Nanobody substitutions against a HigA family antitoxin

Target, a HigA family addiction module antitoxin from Enterobacteriaceae: MTQTDLATHTGWTRKHVIQLCRARVPVTVDSAFILAAATRTDPEYWLGLQSAVDLWDAEYDEALRSRLGQVRPLAA

Starting nanobody, numbered sequentially along the chain: QVQLVESGGGLVQPGGSLRLSCAASGSSSHRYLYGWYRQAPGKQRELVAHILGDAVTNYADSVKGRFTISRDNAKNTVYLQMNSLKPEDTAVYYCNEERLTGVLSVLFGDEDEQSWGQGTQVTVSS

Predicted structure:
């Protein structure tokens, strides 16, 4: 499958497909459903991959780590 | 340059179990996607399971509930636990590592961003 094939089957522009491939834009809920339909997979798979990439990047985000140091848990 | 070495294949009766191992050397990035693929004679290589990090997994429908992919980060080793094996599971199983540059890398993979093992044979025969 090529990037052009994906664009044809999803109705996305080739530019949008390239932006998704380069991670310039995230896979959103709408995109996850479209990808699932085009690939005969579940939208949860695509959202799970996006979430895992985001969480991994966040673990190494120093600004976020500093901000989290100021967060207090809610009372149980 | 990562190297992948599969092991654990063999001959087993239907209903049996095997655990495949894939030792990866030279890789330390948390953005790597590990996968098990299989290829039966005369068929195209197909995805069996993916794992991203040690938690996010996806399985082919044909193996859901029977196969479990996992990763031991300390040993840099990926496992495929195969239970309730069927003759249809007979194939050469390949370990794959791909550096994810984005979620869609699972579809388009850059061959320069992927590494493949040489494969391990799994035969399920009555």
């Amino acid at each position: 499958m090529t990037q052009t094939d994906l664009a044809t089957h999803t109705g996305w522009t080739r530019k949008h497909v390239i932006q998704l491939c380069r991670a310039r834009v995230p896979v959103t809920v709408d995109s996850a459903f479209i990808l699932a339909a085009a690939t005969r997979t579940d939208p949860e798979y695509w959202l799970g991959l996006q979430s895992a990439v985001d969480l991994w990047d966040a673990e190494y985000d120093e600004a976020l780590r500093s901000r989290l140091g100021q967060v207090r848990p809610l009372a149980a | 340059q990562v190297q992948l070495v599969e092991s654990g294949g063999g001959l087993v009766q239907p209903g049996g179990s095997l655990r495949l191992s894939c030792a990866a050397s030279g890789s330390s990035s948390h953005r790597y996607l590990y996968g098990w693929y299989r290829q039966a004679p005369g068929k195209q290589r197909e995805l069996v399971a993916h794992i991203l990090g040690d938690a996010v997994t996806n399985y082919a429908d044909s193996v859901k509930g029977r196969f479990t992919i996992s990763r031991d980060n300390a040993k840099n080793t990926v496992y495929l636990q195969m239970n309730s094996l069927k003759p249809e599971d007979t194939a050469v199983y390949y370990c794959n590592e791909e550096r994810l540059t984005g979620v869609l890398s699972v579809l388009f993979g850059d061959e320069d961003e992927q590494s493949w093992g040489q494969g391990t044979q799994v035969t399920v025969s009555s």

All structures and binding effects described here were computed, and none was measured.

1. p.Asp54Ala + p.Phe108Thr was predicted to impair binding, so the starting sequence remained the working design. In CDR3, Phe108 had covered target Met1, Thr2, Gln3, Leu6 and Cys21, whereas Asp54 in CDR2 had no stable contact. The mutant could not be placed reliably. Small, polar threonine probably could not replace the aromatic ring, although the two substitutions were not separated.

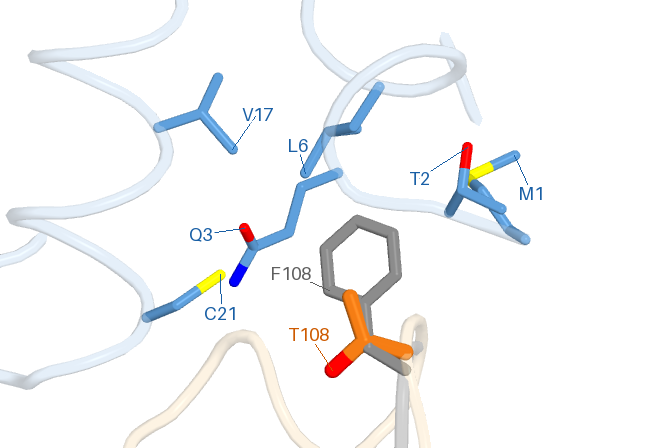
Binder p.Phe108Thr near target Met1, Gln3, Leu6 and Cys21, with the old side chain gray, the new one orange and target residues blue. The close-ups each come from a single predicted structure, whose polar contacts are dashed; the text goes by what most predictions agree on, which may be fewer bonds.

2. p.Tyr32Leu + p.Leu52Arg + p.Val103Ser was predicted to be severely damaging. Tyr32 in CDR1 had only grazed target Trp56, but Leu52 in CDR2 had rested on target Leu49 and Ala52, and Val103 in CDR3 on target Val27, Trp46, Leu49 and Gln50. No dependable complex emerged, plausibly because a charge and a hydroxyl now faced a mostly hydrophobic surface.

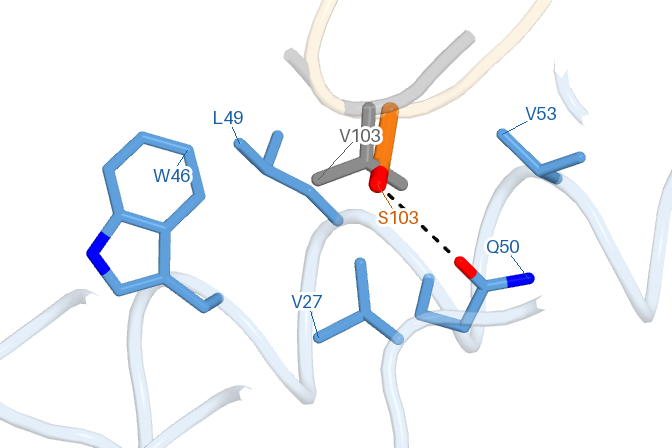
Binder p.Val103Ser beside target Val27, Trp46, Leu49 and Gln50.

3. p.Val103Pro + p.Val106Pro was predicted to improve binding and became the working design. Both CDR3 positions lost target Trp46, but Pro103 kept target Val27, Leu49 and Gln50, and Pro106 kept target Leu49. Framework Asp61 also gained a salt bridge to target Arg40. Proline is nonpolar and restricts the backbone, so the pair may have held the loop in a suitable shape.

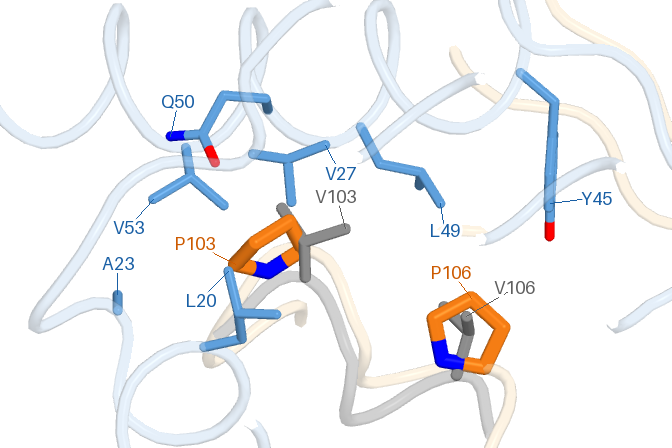
Binder p.Val103Pro + p.Val106Pro with target Val27, Tyr45, Leu49 and Gln50.

4. For p.Arg31Leu + p.Val56Asn + p.Leu104Thr, the prediction was impaired binding. Leu31 in CDR1 added target Ala52 and Val53 to its Trp56 contact, while Asn56 in CDR2 lost target Gly48 but hydrogen-bonded to the backbone of target Tyr45. In CDR3, Leu104 had reached target Leu20, Cys21, Leu35 and Trp46; threonine kept only Leu20. Binder Leu107 and Phe108 also lost target Thr39 and Met1, respectively. Thinner hydrophobic packing probably outweighed the gains.

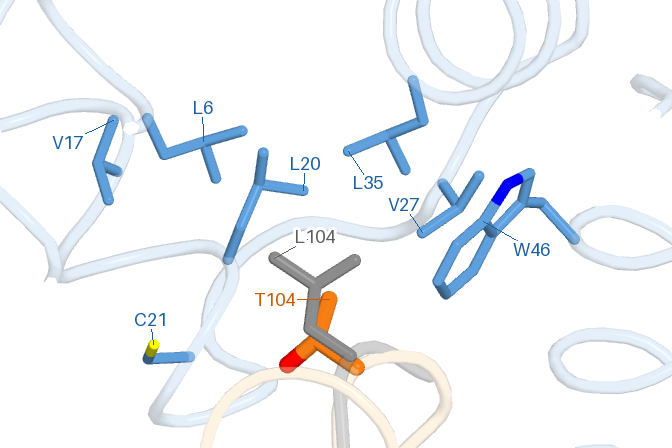
Binder p.Leu104Thr among target Leu20, Cys21, Leu35 and Trp46.

5. p.Leu104Tyr + p.Pro106Val + p.Leu107Pro was predicted to impair binding sharply. No trustworthy binding geometry was found. Valine had already been accommodated at binder position 106, so suspicion fell on the other two CDR3 substitutions. Tyrosine may have been too bulky beside target Leu20 and Cys21, and proline too short to replace Leu107 against target Leu6, Thr39 and Trp46.

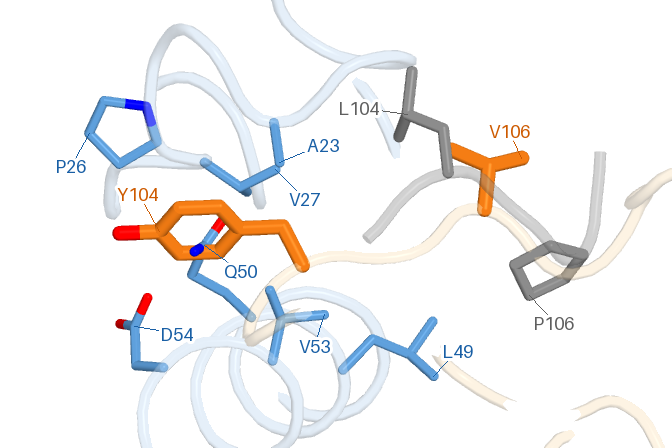
Binder p.Leu104Tyr + p.Pro106Val, laid onto the earlier design's pose, near target Ala23, Val27, Leu49 and Val53.

6. p.His30Arg + p.Arg99Lys + p.Ser105Ala was predicted to be tolerated, with no real gain, and was not kept. His30 in CDR1 had brushed target Glu59, and arginine made similarly faint contact with target Ala52, Leu55 and Glu59. In CDR3, Lys99 lost a marginal touch on target Trp56, and position 105 stayed uninvolved. Binder Pro106 picked up target Tyr45 and Trp46 without evident benefit.

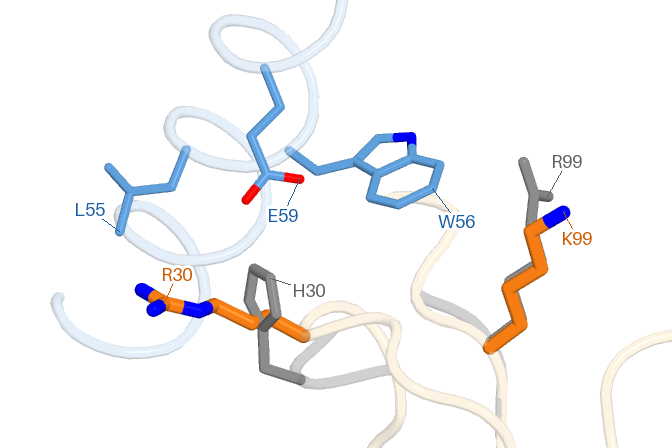
Binder p.His30Arg + p.Arg99Lys near target Leu55, Trp56 and Glu59.

7. With p.Arg31Lys + p.Leu104Phe + p.Phe108His, the predicted damage was severe. The mutant had no reliable placement. Lysine preserved the charge beside target Trp56, making the CDR3 substitutions likelier causes. Phenylalanine may have crowded the site around target Leu20 and Leu35, while histidine offered target Met1 and Leu6 a smaller, more polar ring.

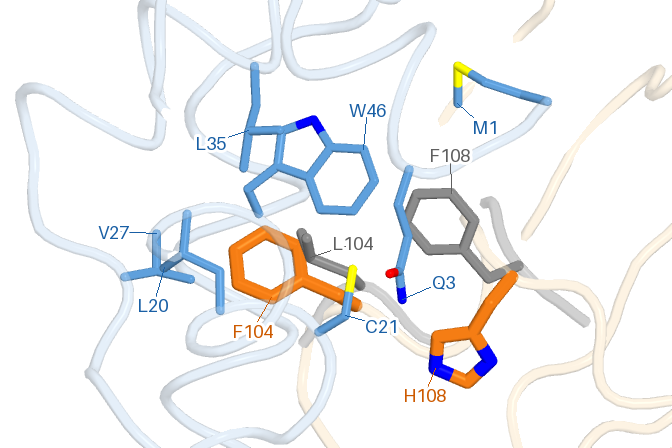
Binder p.Leu104Phe + p.Phe108His with target Met1, Leu20, Cys21, Leu35 and Trp46.

8. p.Leu33Val + p.Leu107Ile was predicted to be highly damaging. Position 33 in CDR1 went from skimming target Tyr45 and Leu49 to skimming only Leu49. Ile107 kept target Trp46 but lost Leu6 and Thr39, binder Phe108 lost target Gln3 and Cys21, and the bridge to target Arg40 disappeared. New contacts from binder residues 100–102, including hydrogen bonds to the backbone of target Cys21, did not compensate. Isoleucine branches closer to the backbone than leucine, which may have displaced the loop.

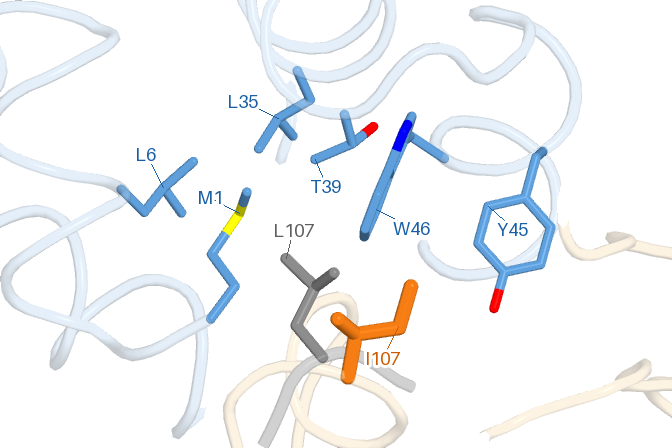
Binder p.Leu107Ile among target Met1, Leu6, Thr39 and Trp46.

9. p.His50Ser + p.Thr57Val, both in CDR2, left predicted binding essentially unchanged and was not adopted. Serine gave up histidine's hydrogen bond and packing with target Tyr45, which position 57 only grazed before and after. Binder His30 gained target Trp56, while contacts with target Arg40, Leu35 and Leu49 were lost elsewhere. Neither the hydrogen bond nor the Arg40 salt bridge appeared essential.

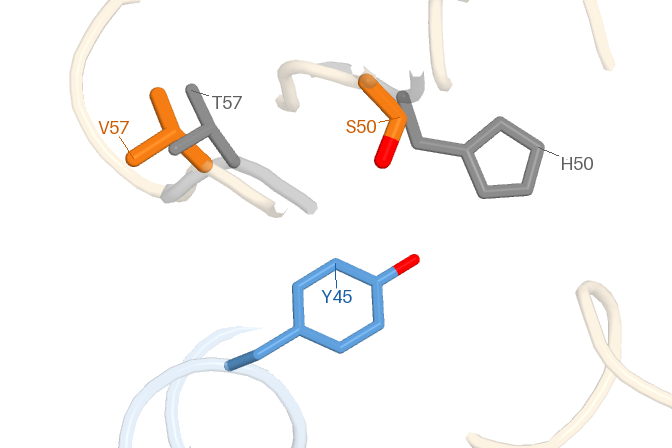
Binder p.His50Ser + p.Thr57Val beside target Tyr45.

10. p.His30Arg + p.Thr57Ile + p.Gly102Ser was predicted to be advantageous and replaced the working design. Arg30 now lay against target Leu55 and formed a salt bridge with Glu59, while Ile57 remained marginal at target Tyr45. In CDR3, Gly102 had scarcely met the target, but serine hydrogen-bonded to the backbone of target Cys21 and packed against Cys21 and Ala23. Binder Arg31 gained a bridge to target Asp57 and binder Asn58 reached target Thr41, though Leu104 lost target Leu35 and Trp46. Since Arg30 had brought no gain in mutant 6, Ser102 was an appealing but unproven explanation.

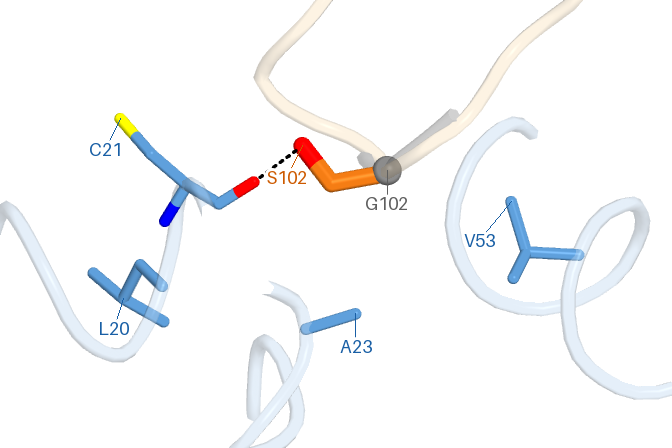
Binder p.Gly102Ser near target Leu20, Cys21 and Ala23.

11. Binding was predicted to improve with p.Glu98Ile + p.Thr101Ile + p.Gly109Pro, and this became the working design. Of these CDR3 positions, 98 and 109 had no lasting target contact before or after, and Ile101 merely added a faint touch on target Cys21 to one on Ala23. Elsewhere, binder Arg30 and Leu100 gained target Trp56 and binder Val56 gained target Leu49, while contacts with target Asp57 and Ala52 were lost. Direct contacts explained little, so the benefit may have come from loop shape or stiffness.

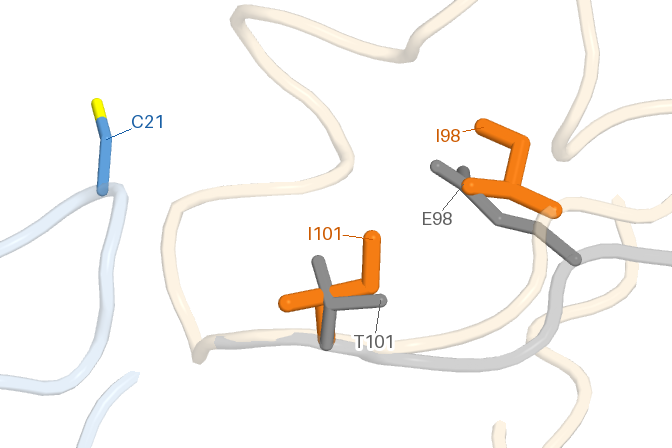
Binder p.Thr101Ile + p.Glu98Ile with target Cys21.

12. p.Ser102Leu + p.Pro106Tyr was predicted to impair binding drastically. Ser102 had hydrogen-bonded to the backbone of target Leu20 and Cys21, and Pro106 had sat against target Leu49. The mutant gave no credible complex. Leucine lacks a hydroxyl and both replacements are larger, so lost bonding, crowding or a looser loop could have been responsible.

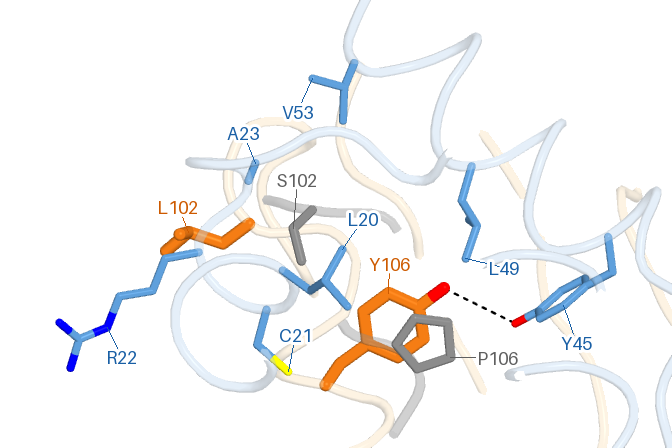
Binder p.Ser102Leu + p.Pro106Tyr near target Leu20, Cys21, Ala23 and Leu49.

13. p.Arg31Pro + p.Asp54Pro + p.Glu111Asp was predicted to be damaging. Pro31 retained arginine's contact with target Trp56, and binder positions 54 and 111 stayed clear of the target. The only loss was between binder Leu100 and target Trp56, which left the cause uncertain.

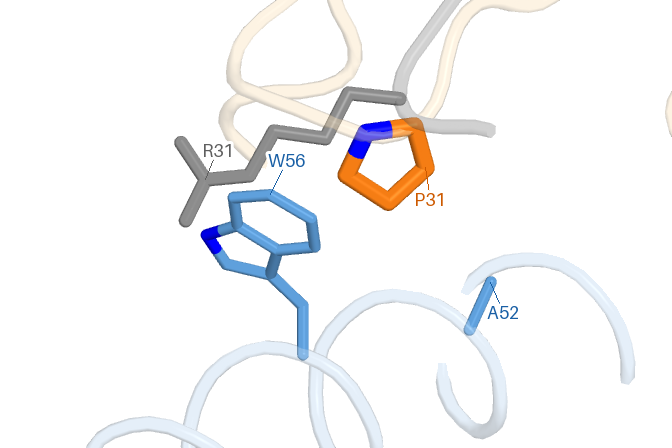
Binder p.Arg31Pro beside target Ala52 and Trp56.

14. p.Arg30His + p.Ile101Arg + p.Asp110Ser made no appreciable difference to predicted binding and was not retained. His30 kept target Trp56 but lost the salt bridge to Glu59. Arg101 only brushed target Ala23, and binder position 110 remained out of contact. The bridge, probably exposed to water, seemed dispensable.

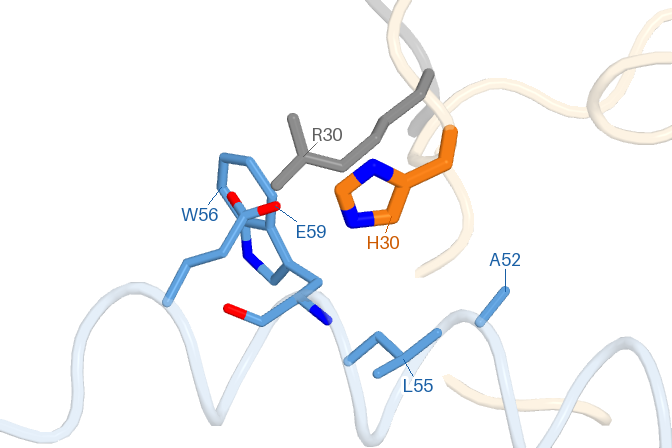
Binder p.Arg30His near target Leu55, Trp56 and Glu59.

15. p.Arg31Pro + p.Asp54Pro was predicted to impair binding. As in mutant 13, Pro31 stayed on target Trp56, binder Leu100 lost it, and Pro54 made no steady contact. The penalty therefore did not require p.Glu111Asp, and a backbone constraint from either proline was a possible cause.

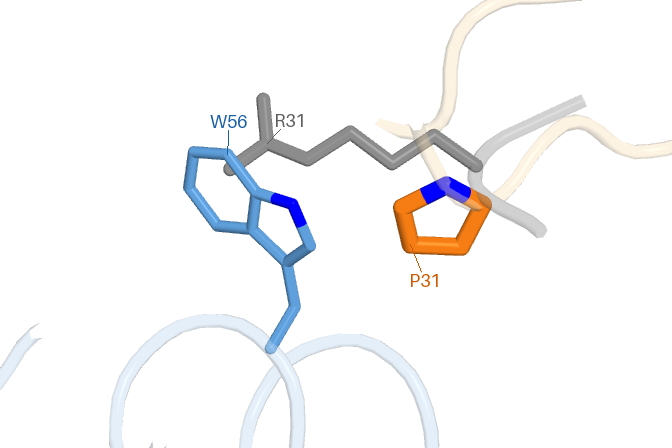
Binder p.Arg31Pro against target Trp56.

16. p.Arg31Pro + p.Gly53Ser was predicted to be tolerated, leaving the working design in place. Position 53 in CDR2 did not engage the target as either residue. Pro31 again held target Trp56 while binder Leu100 lost it, this time without a penalty. That implicated Pro54 in mutants 13 and 15, perhaps through distortion of CDR2.

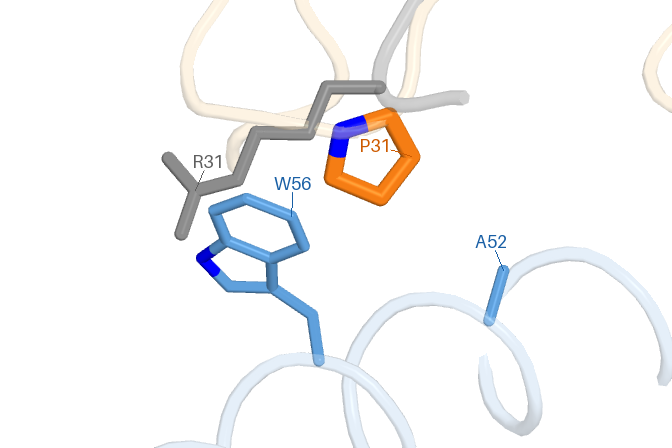
Binder p.Arg31Pro with target Ala52 and Trp56.

17. The predicted effect of p.Arg31Pro + p.Tyr34Arg was neutral, and the mutant was not kept. Binder position 34 remained off the interface. Pro31 contacted target Ala52 as well as Trp56, binder Leu52 regained target Ala52, and binder Leu100 again lost target Trp56. This supported the view that Pro31 was acceptable and Pro54 was the liability.

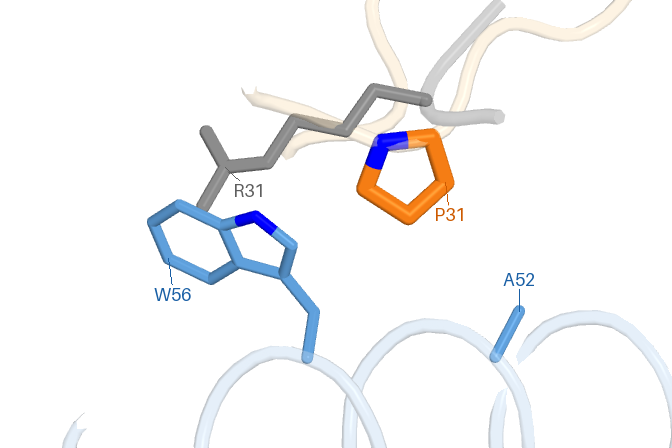
Binder p.Arg31Pro next to target Ala52 and Trp56.

The best design was mutant 11, carrying p.His30Arg + p.Thr57Ile + p.Glu98Ile + p.Thr101Ile + p.Gly102Ser + p.Val103Pro + p.Val106Pro + p.Gly109Pro. It was predicted to bind far better than the starting nanobody, with a confidently modelled interface.

Its sequence: QVQLVESGGGLVQPGGSLRLSCAASGSSSRRYLYGWYRQAPGKQRELVAHILGDAVINYADSVKGRFTISRDNAKNTVYLQMNSLKPEDTAVYYCNEIRLISPLSPLFPDEDEQSWGQGTQVTVSS

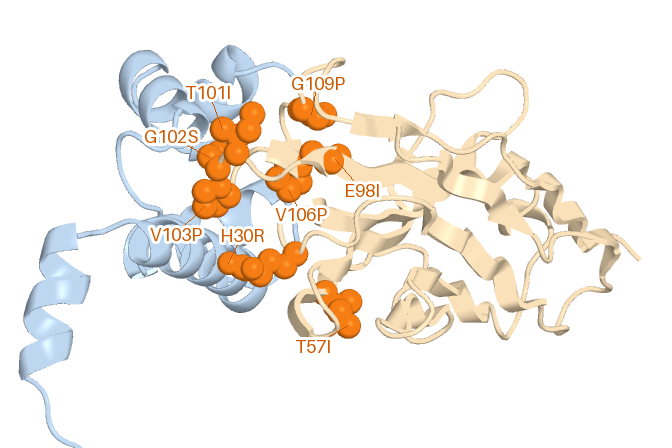
The whole final complex, with the target pale blue, the binder pale orange and side chains that differ from the start as orange spheres.

Against this target, the predictions favored a closely fitted, largely hydrophobic CDR3. That meant binder Phe108 over the target's N-terminal residues, Leu107 against target Thr39 and Trp46, and Leu104 against target Leu20 and Cys21. Compact prolines at 103 and 106 suited target Leu49, and a small hydrogen-bonding serine at 102 suited the backbone of target Leu20 and Cys21. Binder Leu52, Val56 and Leu100 added nonpolar cover around target Leu49, while CDR1 positions 30 and 31 accepted varied side chains against target Trp56. The salt bridges and the hydrogen bond to target Tyr45 looked optional.

With the caution that substitutions were always tested in groups, the predictions argued against polar residues at binder positions 52, 103, 104 and 108, aromatics at 104 and 106, leucine at 102, isoleucine or proline at 107, and proline at 54.